# Side-chain preferences of a minibinder against acyl-coenzyme A thioesterase PaaI

The target was the bacterial acyl-coenzyme A thioesterase PaaI.

Target sequence: MSHNAWRNARAMYENDACAQAYGIDIIEMDEGVAVLTMTVTPQMLNGHKSCHGGQLFTLADTAFAYACNSQGLAAVASGCTIDFVRPAFAQDKLTATAQVRHQGKQTGVYDIEIVNQEHKTVALFRGKSHRIGGTITGEA

Starting binder: SEFEKELEKYKELMEEILKKYGPSPKGRKLFRAVITDFLDKYPGPSERSALREVLFDVMDKFQ

A model of the two together, with the target as the first chain:
Amino acid sequence: MSHNAWRNARAMYENDACAQAYGIDIIEMDEGVAVLTMTVTPQMLNGHKSCHGGQLFTLADTAFAYACNSQGLAAVASGCTIDFVRPAFAQDKLTATAQVRHQGKQTGVYDIEIVNQEHKTVALFRGKSHRIGGTITGEA
Amino acid sequence: SEFEKELEKYKELMEEILKKYGPSPKGRKLFRAVITDFLDKYPGPSERSALREVLFDVMDKFQ
């Protein structure tokens, strides 16, 4: 875990209405690493009573965002893919683990895995980041 | 309050883990376990927000 990674996560989370609304909590931060949790609520369910793929995407994308901004240089998503492996249900406690695979000067590649409380894979996500210049705190 | 006393116990535990193990793999594992234990016991929005502020404050001071 890194002091700077947690500081950058704090700066992001304070203004992250999406993460707050979904009840997404940060449980680990390091350089190029973020581990986030979310409990599946009834409002996240589709008509088949499983967690919407869009909600799983949001969790994975949030973990990706915290990981790729963890070193303080402002970055955005330039592309991603997601594979839905296993359904999730109401009250499932999901853990998204984001890990850098490669970080160049401008472009990074990150893998995100969502597991449930039984440690079974729910989704796999790969994100490509693009550094847009500047820092996440606005410091020059 | 009883919640504030409980939260202080978690804060002290987080600080002890960082002091003894720092950023080591064991320290990371134990630190995450403390956070997870709290979130399992106190899932309410205000309780989660309180832990989050303590956690951020602890990590701001960690070197």
């Amino acid at each position: 875990m890194s002091h700077n990674a947690w500081r950058n996560a704090r700066a992001m989370y304070e203004n992250d209405a999406c993460a707050q609304a979904y009840g997404i909590d940060i449980i680990e931060m390091d350089e190029g690493v973020a581990v986030l949790t979310m409990t599946v609520t009834p409002q996240m369910l589709n008509g088949h009573k499983s967690c919407h793929g869009g909600q799983l995407f949001t969790l994975a994308d949030t973990a990706f965002a915290y990981a790729c901004n963890s070193q303080g240089l402002a970055a955005v998503a330039s592309g991603c893919t997601i594979d839905f492996v296993r359904p999730a249900f109401a009250q499932d406690k999901l853990t998204a683990t984001a890990q850098v695979r490669h970080q160049g000067k401008q472009t990074g590649v990150y893998d995100i895995e969502i597991v449930n409380q039984e440690h079974k894979t729910v989704a796999l996500f790969r994100g490509k980041s693009h550094r847009i210049g500047g820092t996440i705190t606005g410091e020059a | 309050s009883e919640f504030e006393k409980e939260l202080e116990k978690y804060k002290e535990l987080m600080e002890e883990i960082l002091k003894k193990y720092g950023p080591s793999p064991k320290g990371r594992k134990l630190f995450r376990a403390v956070i997870t234990d709290f979130l399992d016991k106190y899932p309410g929005p205000s309780e989660r927000s309180a832990l989050r502020e303590v956690l951020f404050d602890v990590m701001d001071k960690f070197q």

All structures and binding outcomes below came from computed predictions, and none was measured.

## The third helix against target W6, R10 and Y13

The first mutant was R52Y+L55I+D57G. In the starting binder, R52 formed a hydrogen bond to target Y13 and a salt bridge to target D25, L55 rested against target W6, and D57 paired with target R10. The mutant was a far poorer predicted binder and was discarded. Y52 reached target R10, Y13 and I26 but lost the salt bridge, and neither G57 nor binder D60 paired with target R10. Lost charge pairs and a helix-weakening glycine were plausible causes.

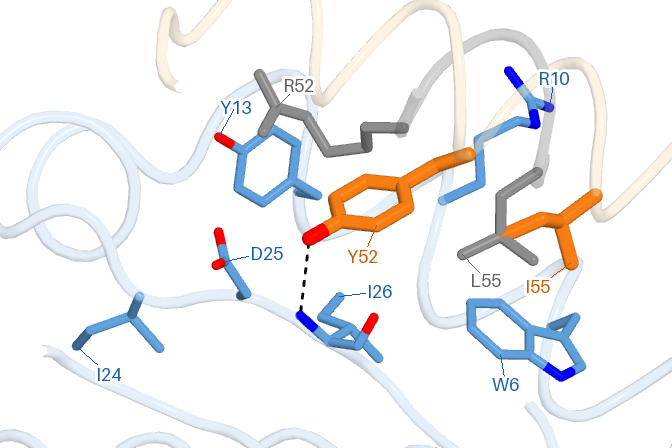
R52Y+L55I near target W6, R10, Y13, D25 and I26, with old side chains in gray, new ones in orange and target residues in blue. Each close-up shows one of several predicted models, with close polar atoms joined by dashes; only those that persist from model to model count as bonds in the text.

L55I was then made alone, changing the leucine beside target W6. It was predicted to be helpful, and this mutant became the current lead. I55 kept the tryptophan contact, which binder F31 now shared, so the branched side chain may have improved the fit around the ring. The earlier loss therefore probably involved R52Y, D57G or both.

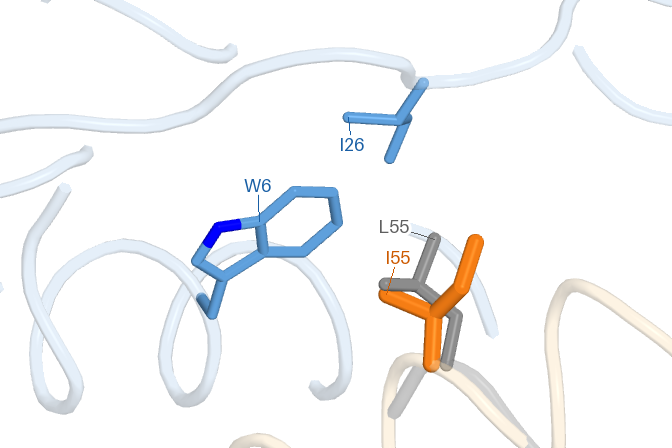
L55I beside target W6 and I26.

L18I+R52A+D60N altered a leucine touching target M1, the arginine linking target Y13 and D25, and an aspartate bonded to target H3 and R10. Predicted binding fell sharply. The mutant could not be placed reliably on the target, although alanine clearly could not supply the arginine's polar bonds.

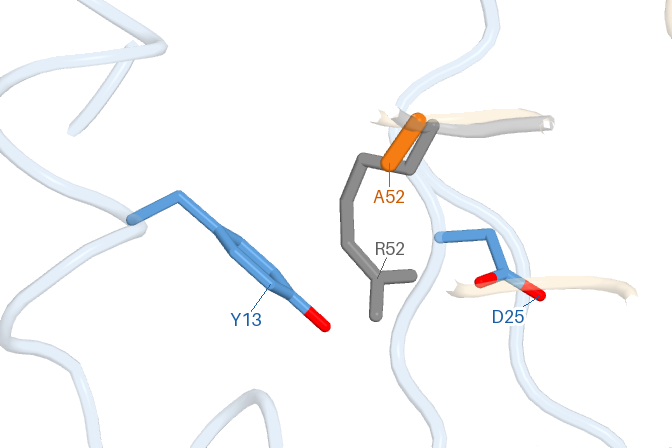
R52A near target Y13 and D25, with the mutant laid onto the earlier design's pose.

In F31L+F56P+D57N, the replaced F31 had contacted target M1 and W6, F56 had covered target W6, A9, R10 and Y13, and D57 had paired with target R10. The combination was predicted to be harmful. L31 only grazed target M1, P56 met target W6 and R7, and N57 hydrogen-bonded to that arginine. Binder R52 also lost its polar bonds. Removing two aromatic rings and putting proline in a helix probably shifted the binding face.

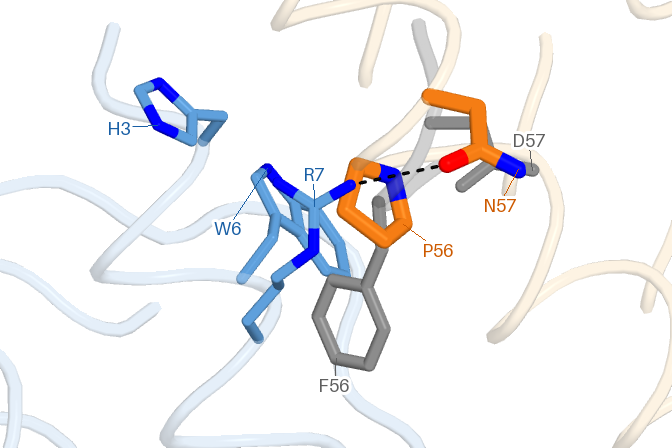
F56P+D57N near target H3, W6 and R7, with the old binder laid onto the new pose.

D60A removed the carboxylate that paired with target R10. The mutation was predicted to be harmless, but it brought no gain and was not kept. A60 retained a backbone hydrogen bond with target H3, and the salt bridge appeared dispensable.

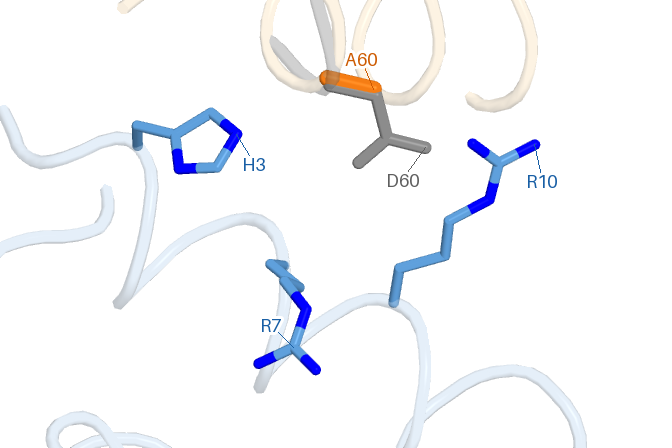
D60A beside target H3, R7 and R10.

## The target's N-terminus and the D25 edge

M59L+F62L replaced a methionine lying against target M1 and W6 and a phenylalanine that brushed target H3. The result was a much poorer predicted binder with no dependable placement. Leucine may have fitted badly at position 59, but the two mutations were not separated.

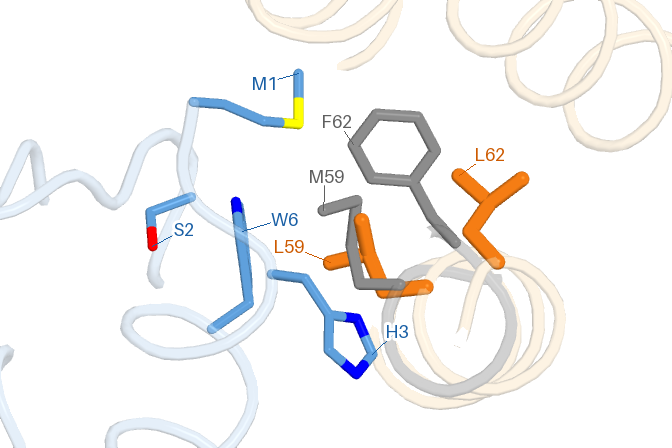
M59L+F62L near target M1, S2, H3 and W6.

K26E+I55V reversed the charge of a lysine with no lasting target contact and shortened the isoleucine on target W6. Predicted binding was essentially unchanged, and the current lead stayed. E26 found no partner, while V55 still reached the tryptophan, suggesting that a smaller branched side chain sufficed there.

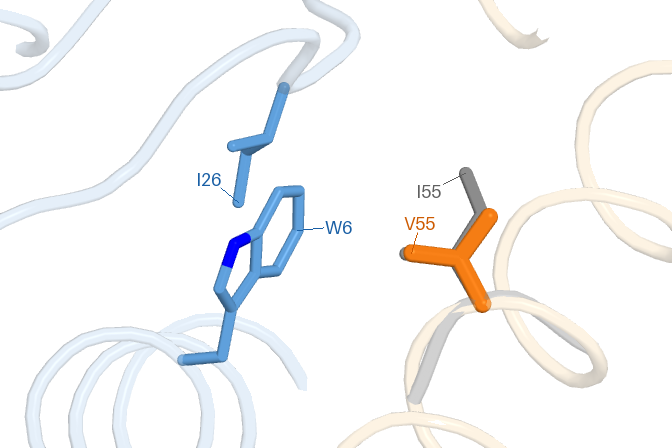
I55V beside target W6 and I26.

P23S+R48Q+M59I changed a loop proline that grazed target M1, an arginine paired with target D25, and the methionine against target M1 and W6. It was predicted to be very harmful. S23 gained a backbone hydrogen bond with target M1, but I59 touched only target W6, and Q48 merely skimmed target G23 and D25. The lost arginine salt bridge was a plausible cause, though binder E53 also lost its pairing with target R10.

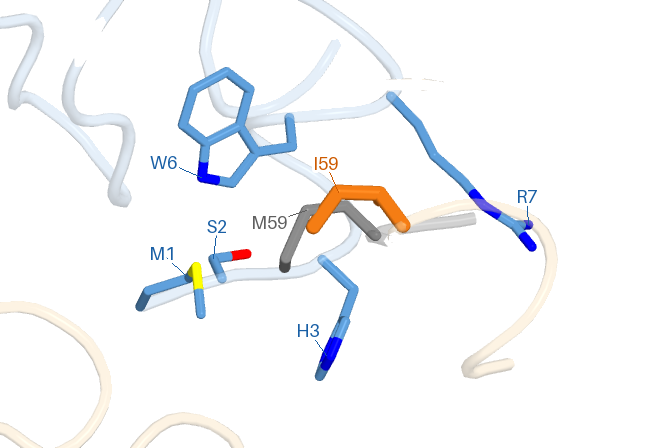
M59I near target M1, H3, W6 and R7.

L39V+R48M+F56M replaced two neighbours of target D25 and the ring spanning target W6, A9, R10 and Y13. This mutant was a far poorer predicted binder, and its position on the target was uncertain. Loss of either the positive charge or the aromatic surface could have contributed, as could the shorter side chain at position 39.

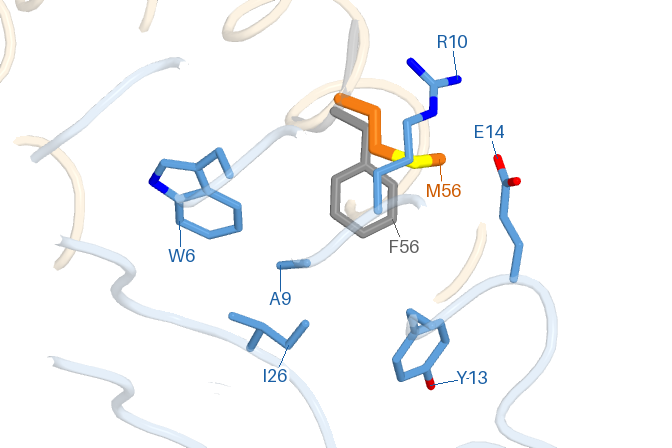
F56M near target W6, A9, R10 and Y13, with the mutant laid onto the earlier design's pose.

## In and around the patch at target M1 and W6

G27A+F56W added a methyl group to a glycine that grazed target M1 and enlarged the ring over target W6, A9, R10 and Y13. The mutant was a better predicted binder and became the current lead, retaining L55I. A27 still made only slight contact, and W56 lay against target W6 and R10. Binder S24 gained a backbone hydrogen bond with target M1, and binder R28 and F62 gained contacts with target D30 and H3, respectively. Binder E53 and D57 lost their salt bridges to target R10. The broader ring, alanine's preference for helices, or both may have outweighed those losses.

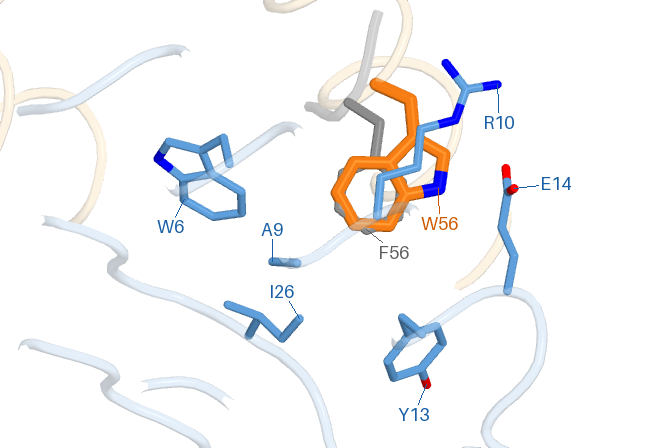
F56W among target W6, A9, R10 and Y13.

D37A neutralized a second-helix aspartate that had no persistent target partner. It was predicted to be harmless and was not carried forward. Alanine likewise made no stable contact, consistent with a position outside the interface.

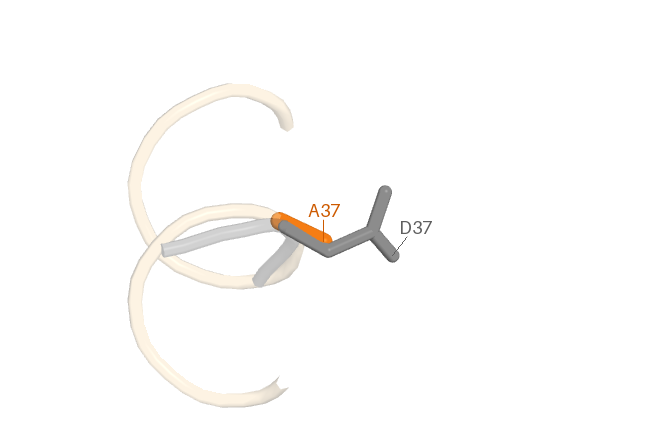
D37A, with no target residue close enough to be drawn.

L39V+M59F+D60S changed the leucine on target D25, the methionine now touching target M1, H3 and W6, and the aspartate paired with target R10. Predicted binding dropped steeply. F59 reached the same three residues but lost a backbone hydrogen bond with target H3, V39 scarcely reached target D25, and S60 had no partner. Because D60A had been tolerated, the bulky ring or the shortened residue 39 was the likelier cause.

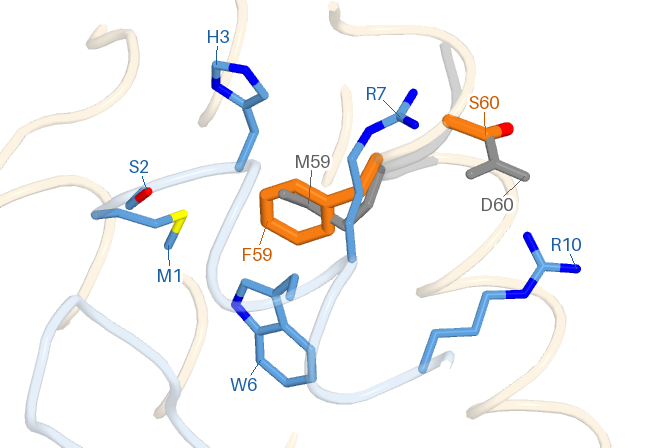
M59F+D60S near target M1, H3, W6 and R10.

P23S+D57E+M59I revisited the proline near target M1 and the methionine on target M1, H3 and W6, and lengthened an aspartate that no longer had a partner. The set was predicted to be helpful, and all three mutations entered the current lead. S23 formed a backbone hydrogen bond with target M1, which binder A27 now also contacted more fully. I59 rested on target H3 and W6, while E57 remained free. Serine, unlike proline, has a backbone NH and may have let the loop settle against the target's terminus. Since P23S and M59I had also accompanied R48Q, that mutation became the main suspect for the earlier loss.

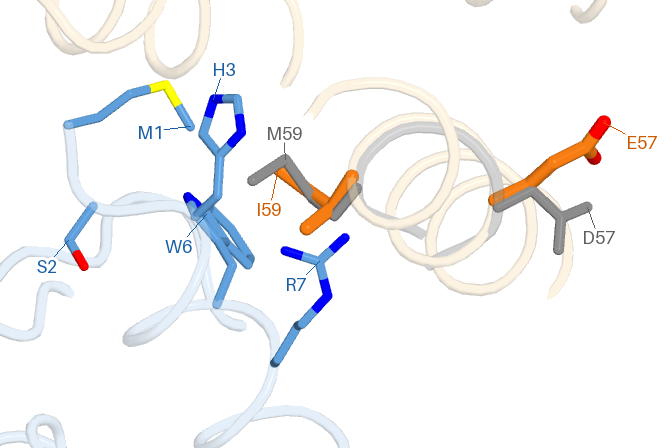
M59I+D57E near target M1, H3, W6 and R7.

## The rim and the charged pairs

P25N+T36E+Q63S altered three residues with only glancing contacts: P25 with target M1, T36 with target I27, and Q63 with target H3 and R7. This was a better predicted binder and took over as the current lead. N25 and S63 stayed marginal, whereas E36 now lay against target I27. Its longer side chain may have added useful surface, but no mutant isolated that effect.

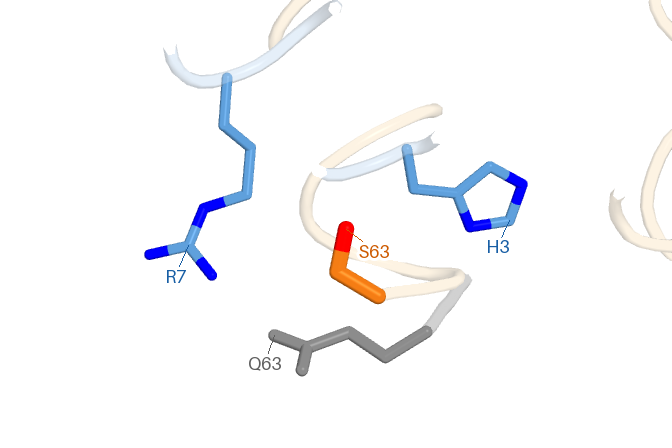
Q63S beside target H3 and R7.

D60S, made alone, replaced the aspartate paired with target R10. It was predicted to be harmless, and the current lead was retained. Serine made no lasting contact, again suggesting that this salt bridge contributed little.

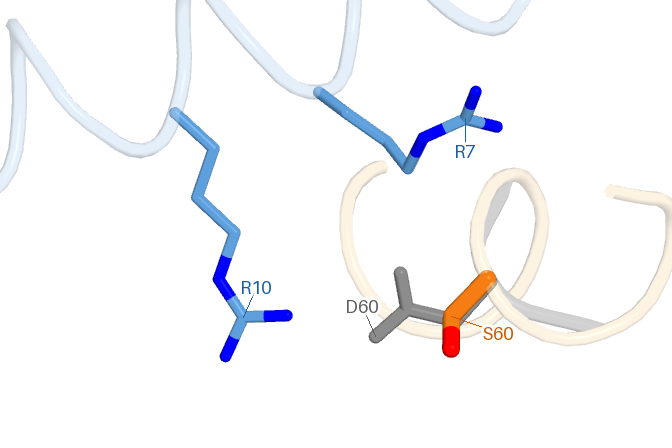
D60S beside target R7 and R10.

N25Q+E36L+R52K changed the asparagine near target M1, the glutamate on target I27, and the arginine linking target Y13 and D25. The mutant was a poorer predicted binder and was set aside. Q25 remained peripheral and L36 still met target I27. K52 preserved the salt bridge and touched target Y13 but no longer hydrogen-bonded to it. Positive charge alone may thus have been insufficient, although the other mutations could have contributed.

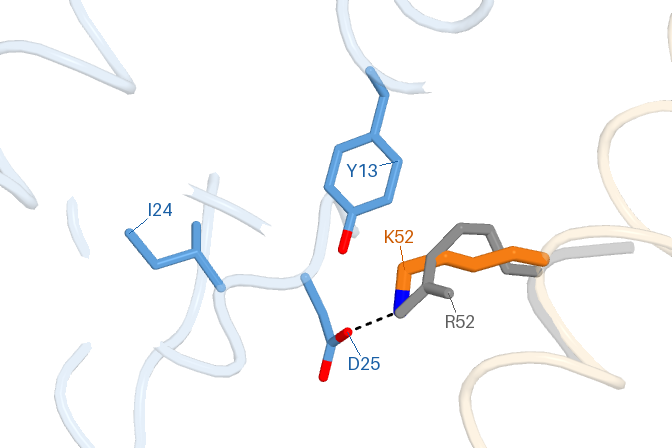
R52K near target Y13, I24 and D25.

## The interface as a whole

The best design was P23S+P25N+G27A+T36E+L55I+F56W+D57E+M59I+Q63S, a far better predicted binder than the starting design, with a confidently modelled interface.

Final binder: SEFEKELEKYKELMEEILKKYGSSNKARKLFRAVIEDFLDKYPGPSERSALREVIWEVIDKFS

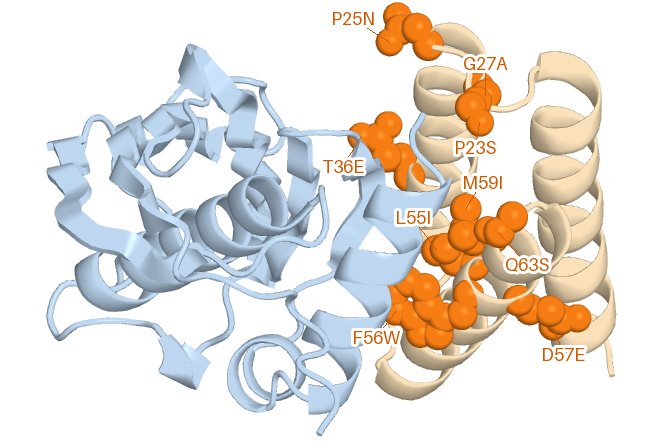
The whole final complex, with the target in pale blue, the binder in pale orange and side chains that differ from the start as orange spheres.

The predictions favored a hydrophobic cluster around target W6, formed by binder F31, I35, I55, W56 and I59. The best designs had isoleucine at positions 55 and 59 and a large aromatic ring at 56, which in the final model also covered target R10 and Y13. Target M1 was held by binder L18, A27, R28 and F31 and by backbone hydrogen bonds with binder S23 and S24.

On the acidic side, the predictions favored arginine at binder positions 48 and 52, both paired with target D25 and the latter also hydrogen-bonded to target Y13. Binder L39 lay against target D25, and binder E36 against target I27. Salt bridges from binder R28 and R32 to target E28, and from binder D40 to target K93, were present at the start and end but were never tested. Acidic partners for target R10 appeared optional.

The predictions disfavored mutants that replaced R48 or R52, put glycine or proline in the third helix, removed the ring at 56, shortened L39, or placed leucine or phenylalanine at 59. Each of these changes came with others, so their individual costs remained inferences.